# Mutational analysis of a nanobody designed against phosphoribosylpyrophosphate synthetase

The target is phosphoribosylpyrophosphate synthetase from Salibacter, possibly a single domain of it.

Target sequence: MSNNQYNTLVEAIKELNNRGYKDELKIYDDLTVEDNNTRINSDDLQIDEHHRFEGMTNPADMSVLYAISKQNKKLGVVVDTYNPKEETAVSKLIQKLEEK

Starting nanobody, numbered sequentially rather than by an antibody scheme: QVQLQESGGGLVQAGGSLRLSCAASGSISNFNIGGWYRQAPGKQRELLASILRSGYAEYADSVKDRFTISRDNAKNTVYLQINSLKPEDTAVYYCNSLRFTSDGGTTDYWGQGTQVTVSS

Predicted starting complex, target first:
Amino acid sequence: MSNNQYNTLVEAIKELNNRGYKDELKIYDDLTVEDNNTRINSDDLQIDEHHRFEGMTNPADMSVLYAISKQNKKLGVVVDTYNPKEETAVSKLIQKLEEK
Amino acid sequence: QVQLQESGGGLVQAGGSLRLSCAASGSISNFNIGGWYRQAPGKQRELLASILRSGYAEYADSVKDRFTISRDNAKNTVYLQINSLKPEDTAVYYCNSLRFTSDGGTTDYWGQGTQVTVSS
């Protein structure tokens, strides 16, 4: 689901947490995500929904919140900022998940 | 149980700066999301800034150029640097910690507030 129903990032994270996305995820350089001491490969992950936050800042400060799951198990959220000069582990993961 | 203690407020001249601190005690989960709010007499409490555990921060447009939120996870503390202060910044400033619970909800914890008074 893609929408822009939330006024702030905090609002969105609270609602996603209430729907089962329990934590902010740490993305490692090998594009894995930790879930309870187990590393999950990006091949097993999917994006369930995303929310853009552009009313707060100019386009260079735009942020996107992603809700991430594994095989119907909701995991958590990640936040990515648009920065064409800097490719982070988060942005690499998101690009890979979107190509699936 | 998480308890939050704000400090660093006070009386300051217009144009001056303060650094507010919010120390969390009790739970070791730290701030999942740290936040700073303010409330002037007769006004609604407004969100100024929030910061994720990763350090990712969001600001209200009204303060974006003057305020900076940061966190030190090892000290379980969130900071708000407030610069170029104006009399209209006079308010009680509140620290907030949003903590995710294991049963799928969230709990907000609030400090008692610290007064910031900006003289013209």
């Amino acid at each position: 689901m893609s929408n822009n129903q939330y006024n702030t990032l905090v609002e969105a994270i609270k609602e996603l947490n209430n729907r089962g996305y329990k934590d902010e995820l740490k993305i490692y350089d090998d594009l894995t995500v930790e879930d309870n001491n187990t590393r999950i490969n990006s091949d097993d992950l999917q994006i369930d929904e995303h929310h853009r936050f552009e009313g707060m800042t100019n386009p260079a400060d735009m942020s996107v919140l992603y809700a991430i799951s594994k095989q119907n198990k909701k995991l958590g959220v990640v936040v990515d900022t648009y920065n064409p000069k800097e490719e982070t582990a988060v942005s690499k993961l998101i690009q890979k998940l979107e190509e699936k | 149980q998480v308890q939050l203690q704000e400090s660093g407020g006070g009386l300051v001249q217009a144009g001056g700066s303060l650094r507010l601190s919010c120390a969390a005690s009790g739970s070791i989960s730290n701030f999942n999301i740290g936040g700073w709010y303010r409330q002037a007499p007769g006004k609604q409490r407004e969100l100024l800034a929030s910061i994720l555990r990763s350090g990712y921060a969001e600001y209200a447009d009204s303060v974006k150029d003057r305020f900076t939120i940061s966190r030190d996870n090892a000290k379980n503390t969130v900071y708000l640097q407030i610069n170029s202060l104006k009399p209209e910044d006079t308010a009680v400033y509140y620290c907030n910690s949003l903590r995710f619970t294991s049963d799928g909800g969230t709990t907000d914890y609030w400090g008692q507030g610290t007064q910031v008074t900006v003289s013209s």

All structures and effects on binding are computed estimates, and none has been measured.

## 1. Variant G104A

G104, in the binder's CDR3, only grazes target residues N17, N18 and K22. Alanine is predicted to be tolerated, with no gain, so the starting design remains the running best. A104 brushes the same residues, and its methyl group probably lies too far out to matter.

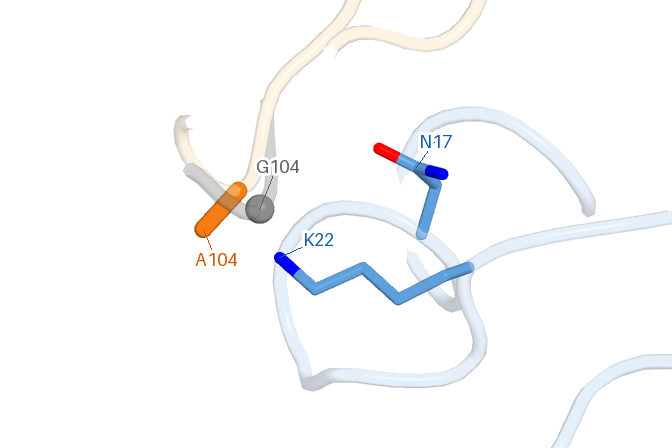
G104A beside target N17 and K22, with the old side chain gray, the new one orange and target residues blue. In every panel, a dashed line is a polar contact in that particular model; only those that persist from model to model count as bonds in the text.

## 2. Variant T106N

T106, also in CDR3, rests against target N17. The variant is predicted to bind more tightly and becomes the running best. N106 lies against target K14 and hydrogen-bonds to its backbone and to N17 and N18. An amide both donates and accepts hydrogen bonds, which likely suits this polar helix face and outweighs a lost backbone hydrogen bond from binder R53 to target E24.

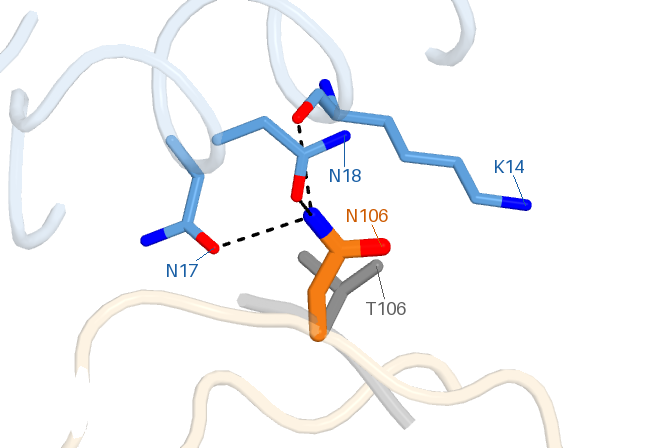
T106N with target K14, N17 and N18.

## 3. Variant I33G

In CDR1, I33 contacts target I13. Glycine is predicted to be severely damaging and is discarded. The variant cannot be placed reliably on the target, plausibly because removing the side chain uncovers a hydrophobic patch and loosens the loop.

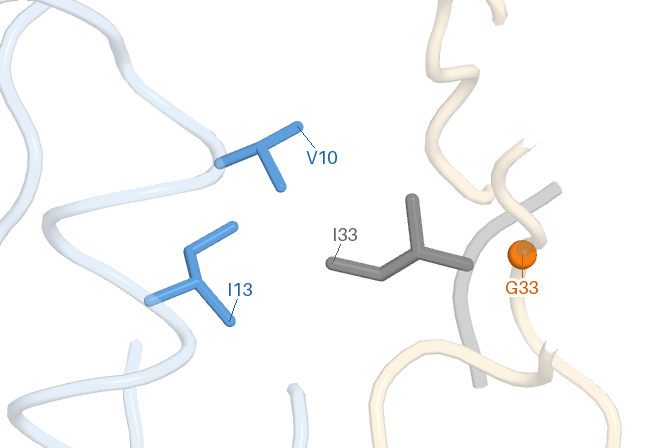
I33G with target V10 and I13.

## 4. Variant S54R

S54 in CDR2 hydrogen-bonds to target E24 through both backbone and side chain. Arginine leaves predicted binding about unchanged and is not kept. R54 still hydrogen-bonds to E24 and extends along target L25 and K26, while binder Y56 gains contact with target S63. The flexibility of the long side chain may offset the extra surface it covers.

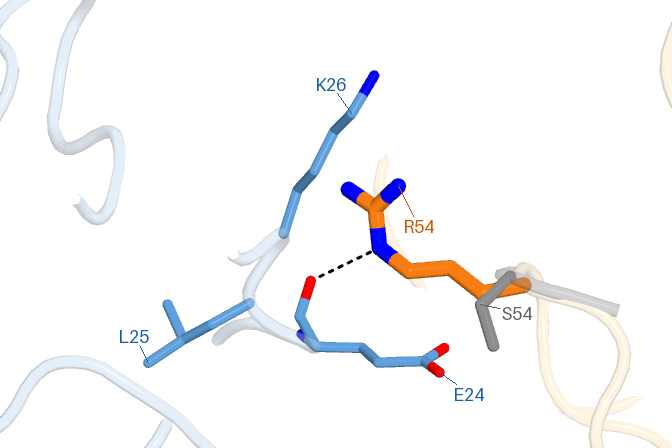
S54R with target E24, L25 and K26.

## 5. Variant G105R

G105 in CDR3 makes only glancing contact with target N17 and N18. By the score, the variant is level with the running best, which stands. R105 skims N17, and binder N32 picks up contact with target D23. The new positive charge apparently finds no partner.

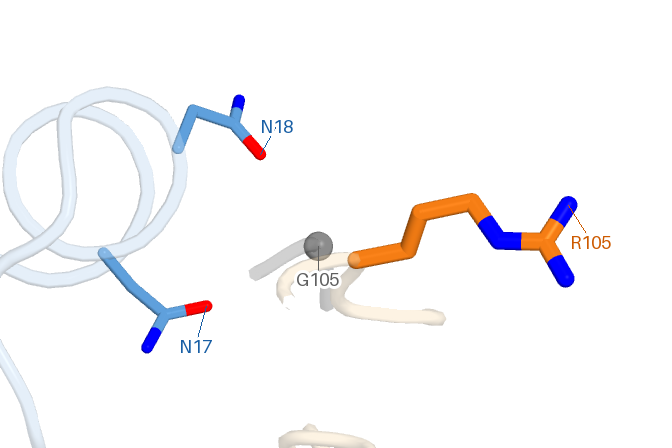
G105R with target N17 and N18.

## 6. Variant G105E

The same glycine, at the fringe of target N17 and N18, becomes glutamate. This mutation is predicted to be neutral and is not adopted. E105 stays peripheral. Binder F100 loses contact with target K22 and D23, and binder N106 loses its hydrogen bond to N17, yet these losses carry no evident cost.

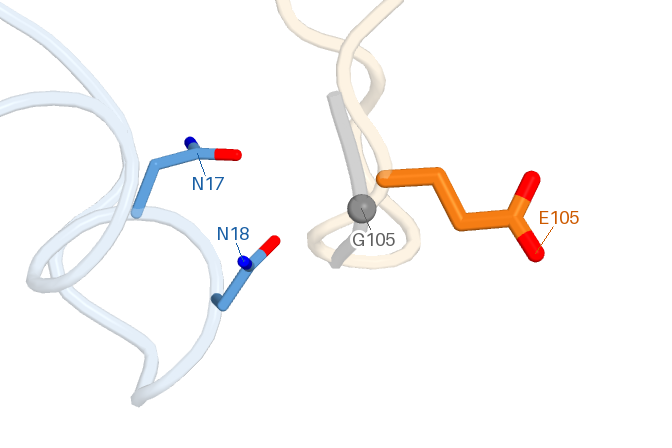
G105E with target N17 and N18.

## 7. Variant G105S

Serine gives G105, loosely adjacent to target N17 and N18, a small polar side chain. Predicted binding is much the same, and glycine stays. S105 just reaches N17, while binder F100 slips off target K22. Similar results for positive, negative and uncharged residues suggest that this position faces mostly solvent.

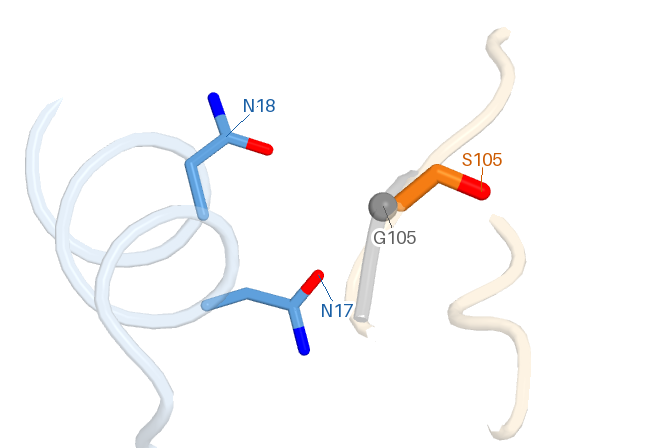
G105S with target N17 and N18.

## 8. Variant E58Y

E58 in CDR2 lies against target L9. Tyrosine is neither superior nor inferior by the score, so it is not retained. Y58 keeps the L9 contact and adds target F53. That aromatic contact may simply balance the loss of the carboxylate.

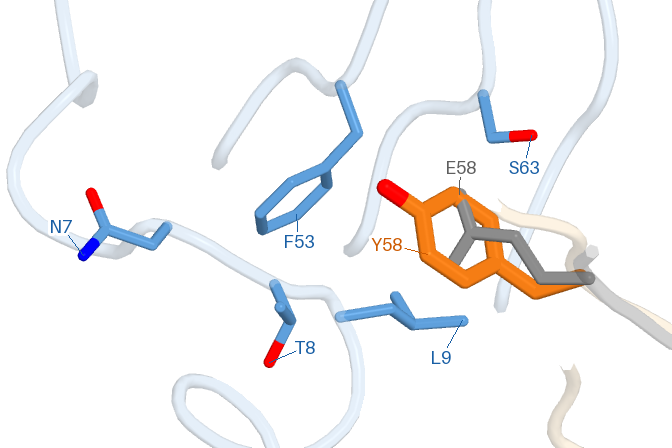
E58Y with target N7, T8, L9, F53 and S63.

## 9. Variant F100H

F100 in CDR3 sits against target I13, N17, K22 and D23. With histidine, the nanobody is predicted to bind far more weakly, and the mutation is dropped. No dependable binding arrangement emerges. The smaller, more polar ring is probably a poor substitute against I13 and the nonpolar stem of K22.

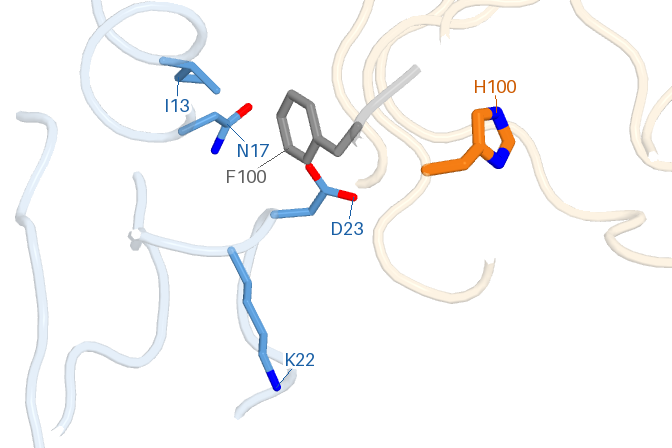
F100H with target I13, N17, K22 and D23.

## 10. Variant F100K

Lysine replaces the same phenyl ring between target I13, N17, K22 and D23. The variant is greatly inferior by the score, and F100 stays. Its position on the target is uncertain. As with histidine, the likely cause is loss of a broad nonpolar surface, for which a positive charge near D23 does not compensate.

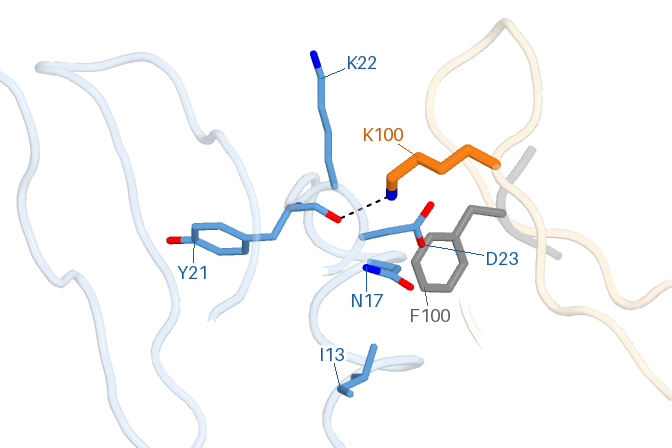
F100K with target I13, N17, Y21, K22 and D23.

## 11. Variant L98Y

L98 in CDR3 leans on target K14. Tyrosine is predicted to be tolerated without benefit and is set aside. Y98 keeps K14 and hydrogen-bonds to target N17, while binder Y56 and F100 gain contacts with target S63 and E24, respectively. However, binder N32 and R53 lose their polar bonds to target D23, and binder L52 leaves E24. The bulky ring seems to shift the interface so that gains and losses cancel.

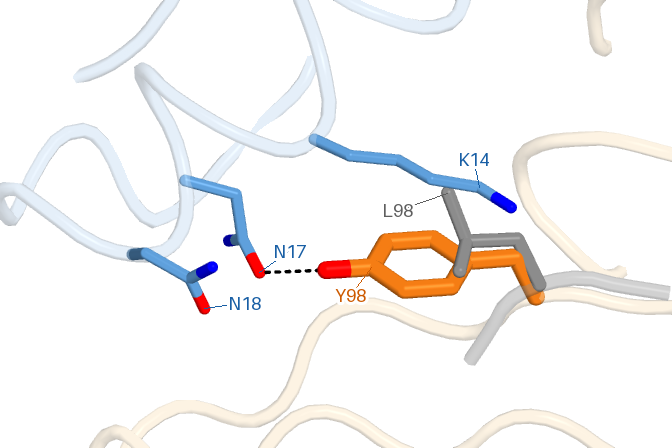
L98Y with target K14, N17 and N18.

## 12. Variant L52K

L52 in CDR2 touches target I13 and E24. Much weaker binding is predicted with lysine, and leucine is retained. The modelled complex is too uncertain to assign contacts. Although E24 is a potential charge partner, burying a charge beside I13 is probably too costly.

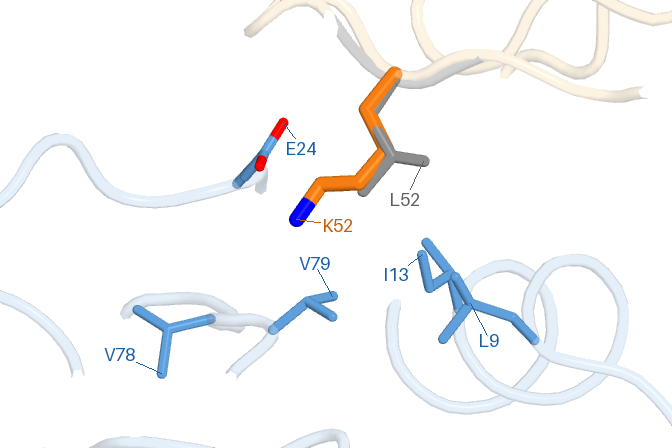
L52K, overlaid on the earlier design's pose, with target L9, I13, E24, V78 and V79.

## 13. Variant R53K

The binder's R53, in CDR2, forms a salt bridge with target D23. The mutation makes little difference to predicted binding, so the running best is unchanged. K53 preserves the bridge and restores the backbone hydrogen bond to target E24, and binder Y56 touches target S63. Either positive side chain appears adequate beside this acidic loop.

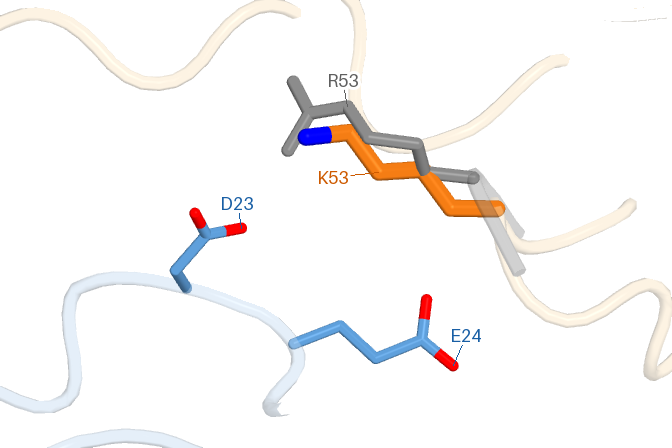
R53K with target D23 and E24.

## 14. Variant L98V

L98, resting on target K14, is now shortened to valine. This is predicted to be advantageous, and T106N/L98V becomes the running best. V98 touches the same lysine, so the contacts do not explain the gain. A compact, β-branched residue may steady the base of CDR3.

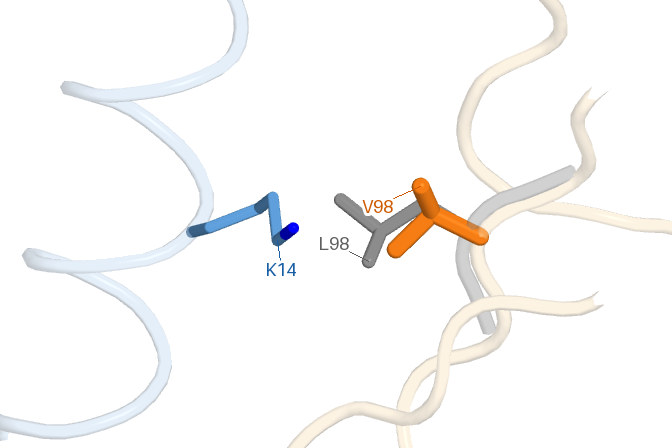
L98V with target K14.

## 15. Variant Y56I

In the running best, Y56 of CDR2 contacts target L9, V79 and T81 and hydrogen-bonds to target S63. The isoleucine variant is predicted to bind much more tightly, making T106N/L98V/Y56I the running best. I56 retains only V79 and T81, while binder S50 gains contact with target V10. The smaller aliphatic side chain may fit this strand surface better and let CDR2 settle closer, which would matter more than the lost hydrogen bond.

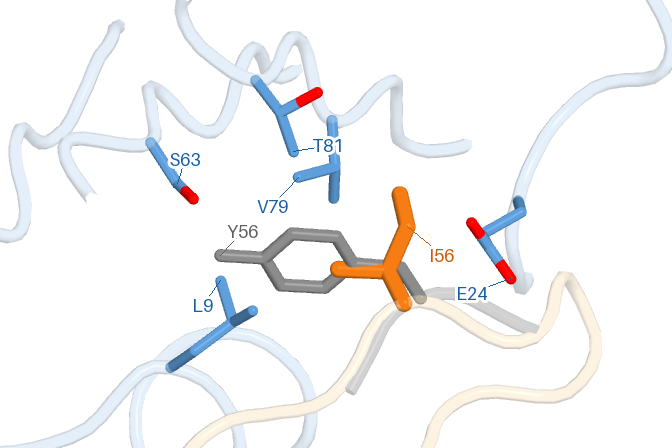
Y56I with target L9, E24, S63, V79 and T81.

## 16. Variant T107Y

T107 in CDR3 has no persistent contact with the target. Tyrosine scores about equally and is not carried forward. Y107 also fails to engage the target, presumably because this side chain points away from it.

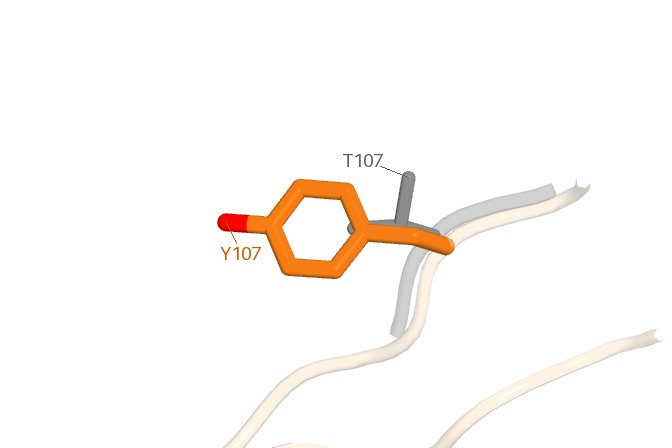
T107Y, with no target residue close enough to be drawn.

## 17. Variant F100K on T106N/L98V/Y56I

Lysine is tested again at F100, which still contacts target I13, N17, K22 and D23. The mutation is predicted to be highly damaging, and the running best stands. Of those partners K100 keeps only K22, and binder N106 touches N17 without hydrogen-bonding to it. The gains elsewhere do not appear to make the phenyl ring dispensable.

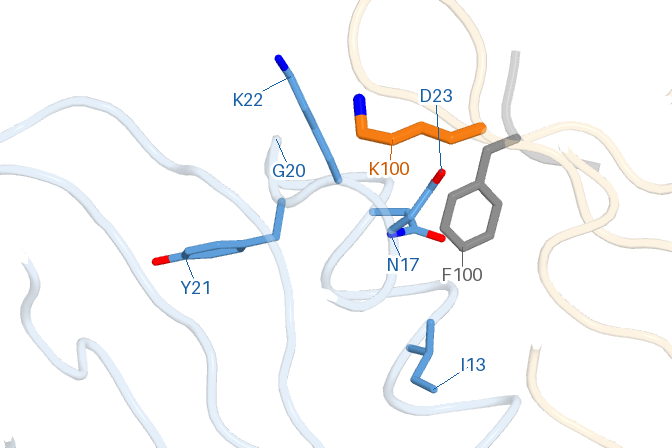
F100K with target I13, N17, G20, Y21, K22 and D23.

## Final design and interface requirements

The best design overall is T106N/L98V/Y56I. It is predicted to bind far more tightly than the starting nanobody, although its modelled interface is only moderately certain.

Final sequence: QVQLQESGGGLVQAGGSLRLSCAASGSISNFNIGGWYRQAPGKQRELLASILRSGIAEYADSVKDRFTISRDNAKNTVYLQINSLKPEDTAVYYCNSVRFTSDGGNTDYWGQGTQVTVSS

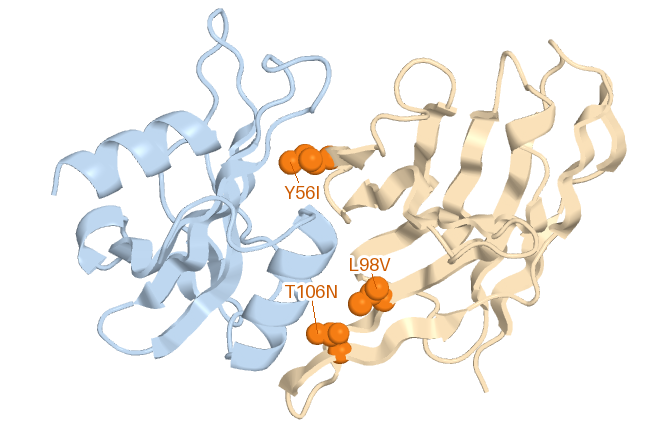
The final complex, with the target pale blue, the binder pale orange and the side chains that differ from the start as orange spheres.

The predictions favor a nonpolar core in which binder I33, L52 and F100 surround target I13. They also favor compact, branched side chains at binder position 56, against target V79 and T81, and at position 98, against target K14.

Around this core, the modelled interface relies on polar partners. An amide at binder position 106 is favored for hydrogen bonding to target N17, N18 and the K14 backbone. Binder D108 pairs with K14, and binder N32 and S54 hydrogen-bond to target D23 and E24, though the need for these bonds is not established. In the framework, binder K64 pairs with target D61, a contact that is also untested.

The substitutions tried at binder positions 53, 54, 58, 104, 105 and 107 are predicted to be tolerated but unrewarding, so extra contacts alone are a poor guide. The predictions argue most strongly against removing the side chain at 33, placing lysine at 52, or replacing F100 with histidine or lysine.